The target is a peptidylprolyl isomerase from a Pseudobdellovibrionaceae bacterium.

Target sequence: MNQPFKVFHILVKHEYEAQDVIKKIHEGMSFTQAAIKFSTCSSARDGGALGSYKPGRFVETFDEAVTVMPMDTISPPIRTQFGFHIILKK

Starting nanobody: QVQLQESGGGLVQAGGSLRLSCAASGTIEGILLWGWYRQAPGKEREFVATISNVDDTDYADSVKGRFTISRDNAKNTVYLQMNSLKPEDTAVYYCAVSLFPMRPGVESMDYWGQGTQVTVSS

Structure prediction before any mutation:
Amino acid sequence: MNQPFKVFHILVKHEYEAQDVIKKIHEGMSFTQAAIKFSTCSSARDGGALGSYKPGRFVETFDEAVTVMPMDTISPPIRTQFGFHIILKK
Amino acid sequence: QVQLQESGGGLVQAGGSLRLSCAASGTIEGILLWGWYRQAPGKEREFVATISNVDDTDYADSVKGRFTISRDNAKNTVYLQMNSLKPEDTAVYYCAVSLFPMRPGVESMDYWGQGTQVTVSS
């Protein structure tokens, strides 16, 4: 069985905001700093932490993205009913 | 902490309408999802309707076309307009909220109201 992993995210309202945040992370801003600065989710104060992955708990489109993305990378903007997410899998 | 207060329940005849309200207070800035759930005697609490922070809505099949969820962001209040009520809609209705991007199941909700009784007579 695969080892459990942790899920982090940054939630913004618009896709262009998500693209801007991705750019800042690629330019050297840490995911934690970006989450604190830009995310509208309560997890922002914990660097975007959502805890260990548990199948079936997250909304469908978020969950689908998490299951296919590589470890230690950030996702492209993922749209859900809450806005746009940038996901990190560790 | 978020506090939720439901109102608007009562007794109504089949075919009638009611409007439930749920006012939220406390640390409400992080709410991603508002929901209505209901529990009939002897049954498990079940999903009725949700509305997201961007006004995306979802409904249980049993209430689609009859119930409408909406919210007033300025008043931090969510509403459930219930039309064409049936005796099987009789239940305690609960308001709930989630702070995280979870599916709208009962176990995903972070805070709950105390509930308001809706009774639909034949």

Nothing here is measured; all structures and effects on binding are computed predictions.

Which way does affinity move with p.Gly105Arg in the binder's CDR3 (numbering each chain sequentially)?

Upward, in the prediction, and this variant becomes the incumbent. Glycine has no stable contact, whereas arginine hydrogen-bonds to the backbone of target Gly56. Binder Arg103 also settles against target Gly56 and Phe58, suggesting a better-anchored loop.

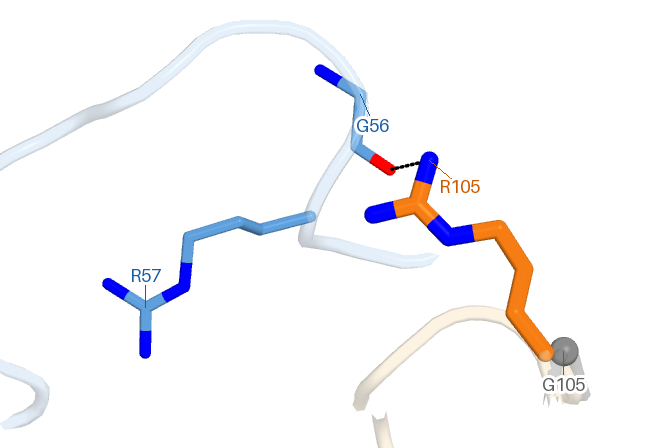
The site of p.Gly105Arg, with the old residue gray, the new one orange, and target Gly56 and Arg57 blue. Dashes in these pictures mark polar contacts in a single prediction; only those that persist from model to model count as bonds in the text.

What is the call on p.Leu32Ile with p.Leu33Phe in CDR1: keep, cut or indifferent?

Cut; predicted binding worsens. Both positions still touch target Phe82, and Ile32 adds target Cys41, but binder Asn53 loses its hydrogen bond and packing with Phe82. Reshaping CDR1 may disturb neighbouring CDR2.

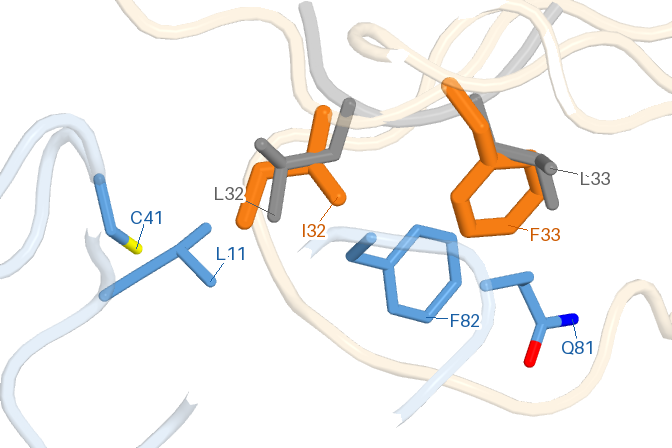
Substitutions p.Leu32Ile and p.Leu33Phe with target Leu11, Cys41, Gln81 and Phe82.

Is p.Leu32Met with p.Phe100Leu better, worse or a tie?

Far worse, as modelled. In the incumbent, Leu32 rests against target Leu11 and Phe82, and Phe100 in CDR3 against target Ser43. The variant cannot be placed reliably, so contacts cannot show which substitution is responsible.

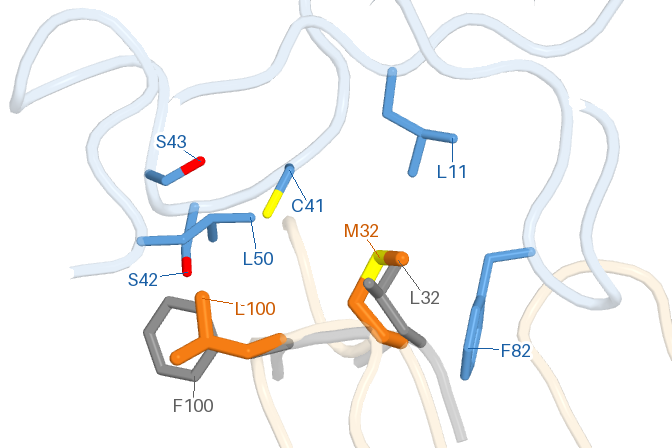
Substitutions p.Leu32Met and p.Phe100Leu with target Leu11, Ser43, Leu50 and Phe82.

True or false: p.Pro101Val with p.Arg103Tyr in CDR3 boosts affinity?

False; predicted affinity falls steeply. The incumbent's Pro101 nestles among target His9, Leu50, Phe82 and His85 and shares a backbone hydrogen bond with target Val59. Its Arg103 bonds to the target backbone from Gly56 to Phe58. No dependable binding arrangement emerges for the variant, perhaps because this network is disrupted.

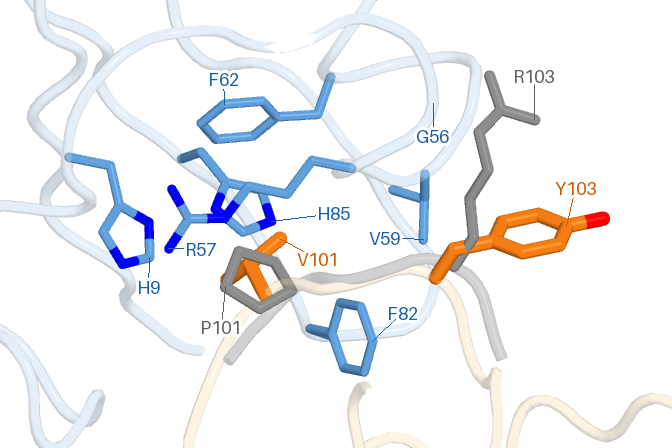
Substitutions p.Pro101Val and p.Arg103Tyr with target His9, Gly56, Arg57, Val59 and His85.

Where does affinity go with p.Leu33Val and p.Ser52Gly?

Sharply downward, by prediction. Binder Val33 still meets target Phe82, but glycine in CDR2 gives up serine's hydrogen bond to the target Gln81 backbone and its packing with Gln81 and Phe82. Binder Val54 also leaves Phe82. The missing hydroxyl is a plausible cause, though this round does not isolate it.

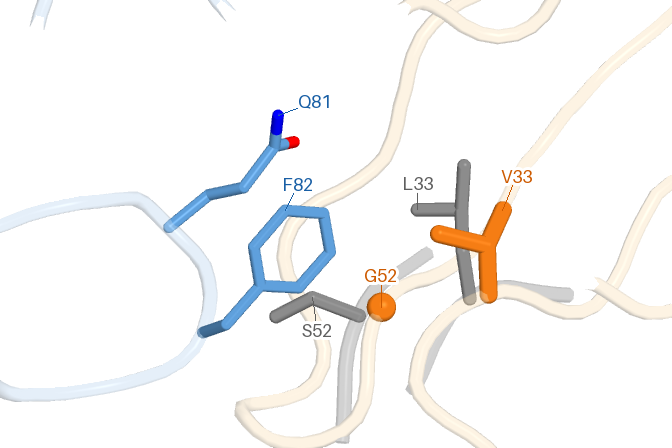
Substitutions p.Leu33Val and p.Ser52Gly with target Gln81 and Phe82.

Keep, cut or indifferent: p.Pro101Trp with p.Arg103Tyr?

Cut; computed binding is much weaker. Again the binder's placement is uncertain. Tryptophan may be too bulky for proline's niche, but both rounds that replace Pro101 also replace Arg103, so their effects cannot be separated.

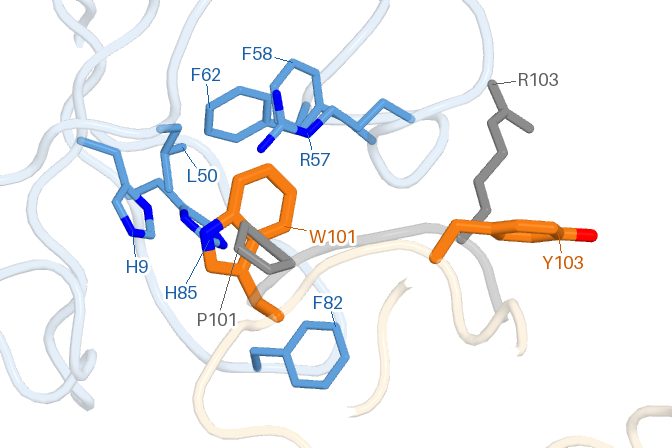
Substitutions p.Pro101Trp and p.Arg103Tyr with target His9, Leu50, Phe58, Phe82 and His85.

Which tag fits p.Asn53Trp with p.Met102Tyr: better, worse or tie?

Better, by a large predicted margin, and both pass into the incumbent. In CDR2, Trp53 retains the hydrogen bond to the target Phe82 backbone and reaches target Leu11, Lys13 and Thr40. In CDR3, Tyr102 lies against target Arg57 and Phe58 as methionine does, but a ring may suit those flat guanidinium and phenyl groups better. Either change could explain the gain.

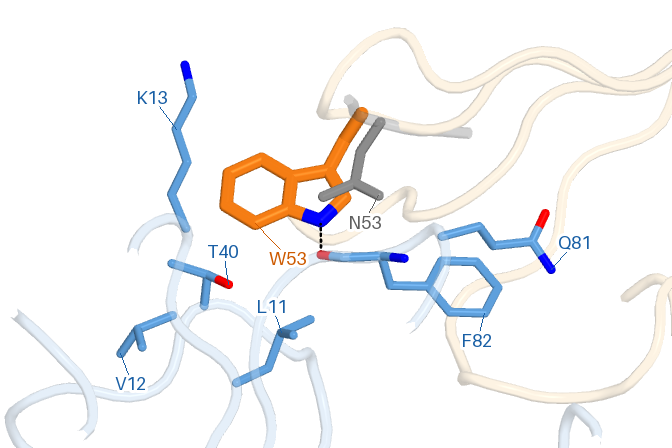
Substitution p.Asn53Trp with target Leu11, Lys13, Thr40 and Phe82.

Is it true that p.Asp56Ile with p.Ser108Asn raises affinity?

True; modelled affinity rises, and both are carried forward. Binder Ile56 touches target Gln81 as aspartate does, possibly with a smaller cost for shedding water. Binder Asn108 just grazes target Arg57, while serine has no lasting partner. These small contact changes do not settle the cause.

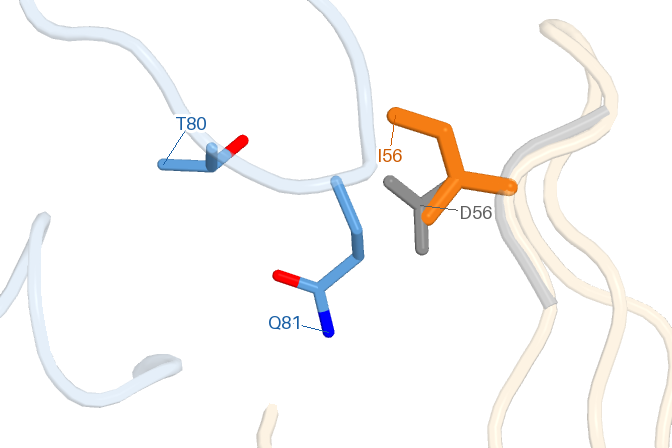
Substitution p.Asp56Ile with target Thr80 and Gln81.

In which direction does the reversion p.Trp53Asn move affinity?

Nowhere much; the prediction stays about level, and the incumbent retains tryptophan. Asparagine gives up target Leu11, Lys13 and Thr40 but holds the backbone bond to Phe82, while binder Ser52 regains its packing. Tryptophan's extra reach thus seems dispensable, pointing to binder Tyr102 as the source of their earlier joint gain.

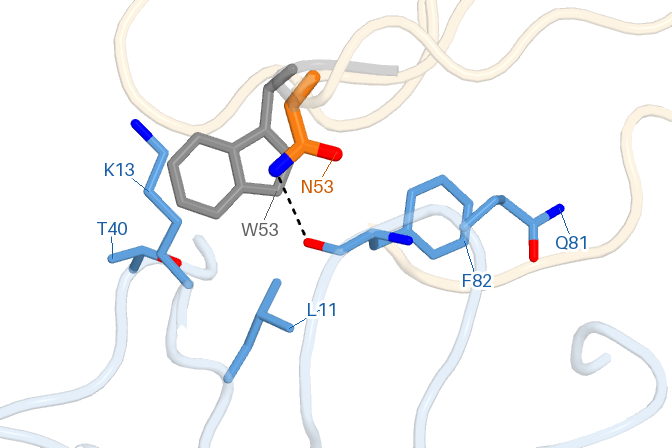
Substitution p.Trp53Asn with target Leu11, Lys13, Thr40 and Phe82.

What is the verdict on p.Leu32Ile with p.Tyr102Phe: keep, cut or indifferent?

Indifferent; expected binding is roughly flat, and the incumbent stands. Binder Ile32 keeps target Leu11 and Phe82 but loses Cys41, and binder Pro101 loses its bond to target Val59. Phenylalanine still meets target Arg57 and Phe58, suggesting that tyrosine's hydroxyl is not essential.

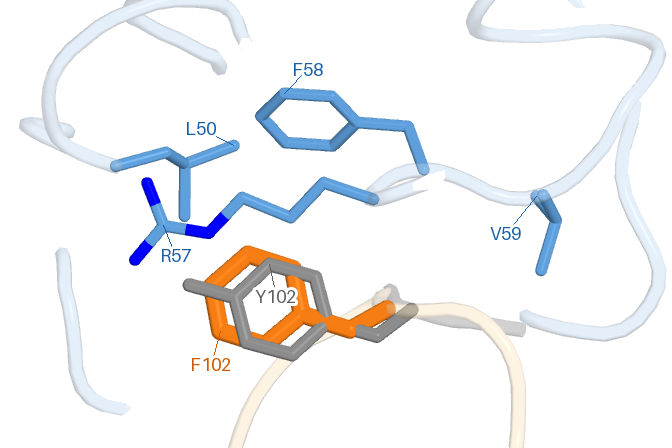
Substitution p.Tyr102Phe with target Leu50, Arg57, Phe58 and Val59.

Better, worse or tie for p.Trp53Gly with p.Tyr102Ile?

Much worse, in the prediction. Binder Gly53 holds none of tryptophan's contacts, including the backbone bond to target Phe82 that asparagine preserves. Binder Ile102 keeps target Arg57 but loses Phe58. Either loss, or both, could matter.

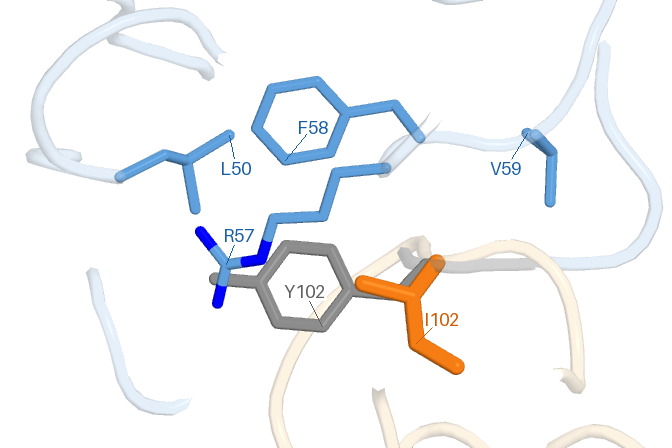
Substitution p.Tyr102Ile with target Leu50, Arg57, Phe58 and Val59.

True or false: p.Arg105Tyr with p.Asn108Arg strengthens binding?

False; computed affinity drops a long way. The variant has no trustworthy placement, so any explanation is tentative. Tyrosine may forfeit arginine's bond to target Gly56, and binder Arg108 could bring a repelling charge near target Arg57.

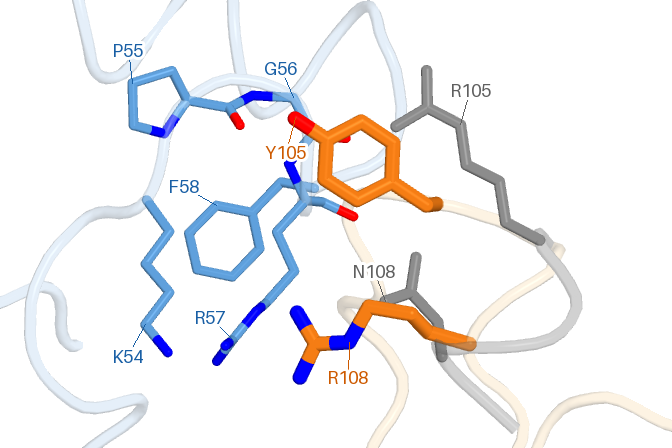
Substitutions p.Arg105Tyr and p.Asn108Arg, overlaid on the incumbent's pose, with target Lys54, Gly56 and Arg57.

Which way does affinity shift with p.Trp53Asn and p.Val54Leu?

Upward, as predicted, making this the incumbent. Binder Leu54 touches target Gln81 and Phe82, where valine touches Lys13 and Phe82, and binder Ser52 and Asn53 close back against Phe82. Since the reversion alone is about neutral, leucine probably supplies the gain, perhaps by fitting this target loop more fully.

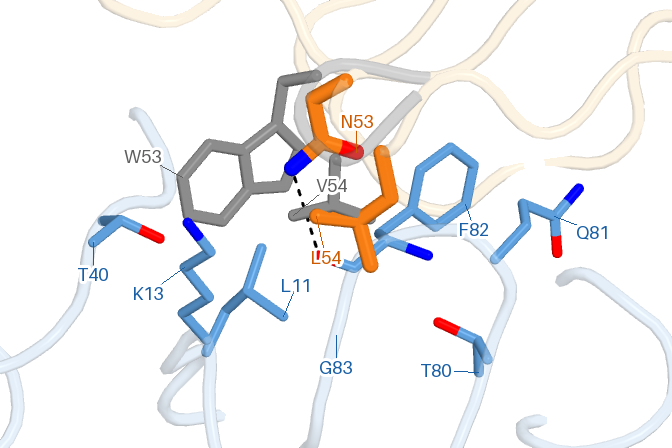
Substitutions p.Trp53Asn and p.Val54Leu with target Leu11, Lys13, Gln81 and Phe82.

Keep, cut or indifferent for p.Leu33Pro with p.Leu99Tyr?

Indifferent; modelled binding hardly changes, so neither is adopted. Binder Pro33 still meets target Phe82 and binder Tyr99 still meets target Ser42, suggesting some freedom of shape at both positions.

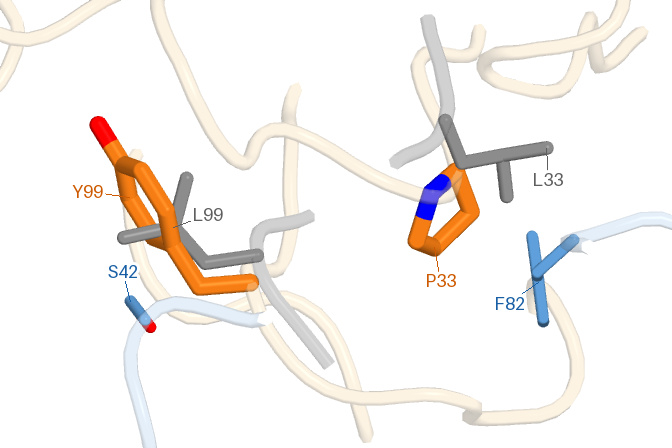
Substitutions p.Leu33Pro and p.Leu99Tyr with target Ser42 and Phe82.

Does p.Tyr102Phe with p.Asn108Gly rate as better, worse or a tie?

Worse, by prediction. The ring stays against target Arg57 and Phe58, but glycine loses asparagine's faint touch on Arg57, and binder Pro101 parts from Phe58. Because p.Tyr102Phe appears in an earlier tie, suspicion leans toward glycine loosening CDR3, though neither substitution is tried alone.

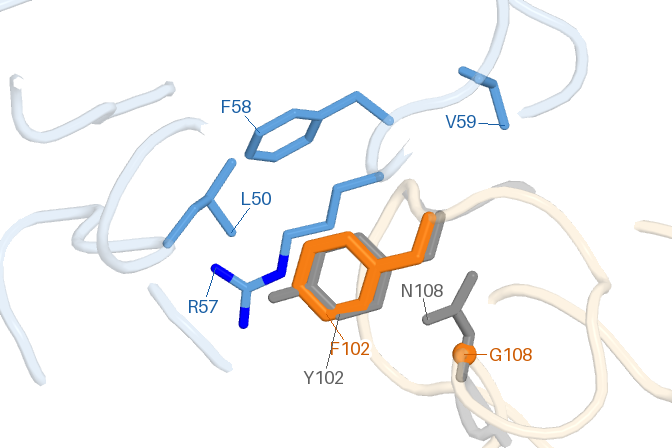
Substitutions p.Tyr102Phe and p.Asn108Gly with target Leu50, Arg57, Phe58 and Val59.

True or false: p.Ser52Gly with p.Tyr102Arg improves affinity?

False; expected affinity declines. Glycine again loses serine's hold on target Gln81 and Phe82. Binder Arg102 still touches target Arg57 and Phe58, but sets one positive charge beside another. New hydrogen bonds, from binder Gly30 to target Ser42 and binder Asn108 to target Arg57, apparently do not compensate.

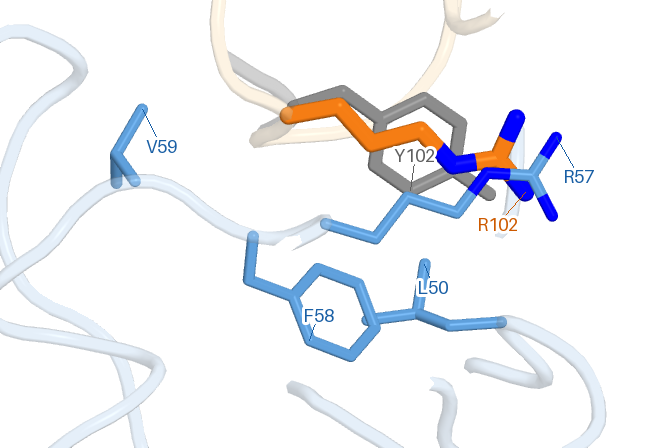
Substitution p.Tyr102Arg with target Leu50, Arg57, Phe58 and Val59.

Which design comes out best overall?

It carries p.Val54Leu, p.Asp56Ile, p.Met102Tyr, p.Gly105Arg and p.Ser108Asn. It is predicted to bind far better than the start, with a confidently modelled interface.

Final sequence: QVQLQESGGGLVQAGGSLRLSCAASGTIEGILLWGWYRQAPGKEREFVATISNLDITDYADSVKGRFTISRDNAKNTVYLQMNSLKPEDTAVYYCAVSLFPYRPRVENMDYWGQGTQVTVSS

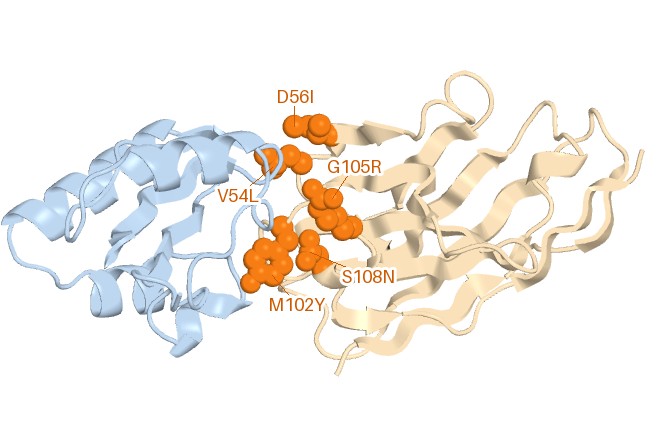
The final complex, with the target pale blue, the binder pale orange and side chains that differ from the start as orange spheres.

What does this target want from a binder?

The predictions favor a CDR3 that seats Pro101 among target His9, Leu50, Phe58, Phe62, Phe82 and His85, with binder Phe100 alongside and Arg103 bonding to the target backbone. They favor an aromatic ring at binder position 102, against target Arg57 and Phe58. Arginine at binder position 105 also helps, although its bond to target Gly56 is not evident in the final complex.

Around target Gln81 and Phe82, they favor the binder's small, hydrogen-bonding Ser52, a residue at 53 that preserves the backbone bond (asparagine suffices), and hydrophobic Leu54, with Leu32 and Leu33 covering Phe82 from CDR1. Binder Ile56 and Asn108 are supported as a pair, while positions 33 and 99 allow some variation.

The predictions discourage glycine at binder positions 52, 53 and 108, isoleucine or arginine at 102, added positive charge near target Arg57, and replacement of binder Phe100, Pro101, Arg103 or Arg105. Each warning rests on paired substitutions, so the blame on any single residue remains an inference.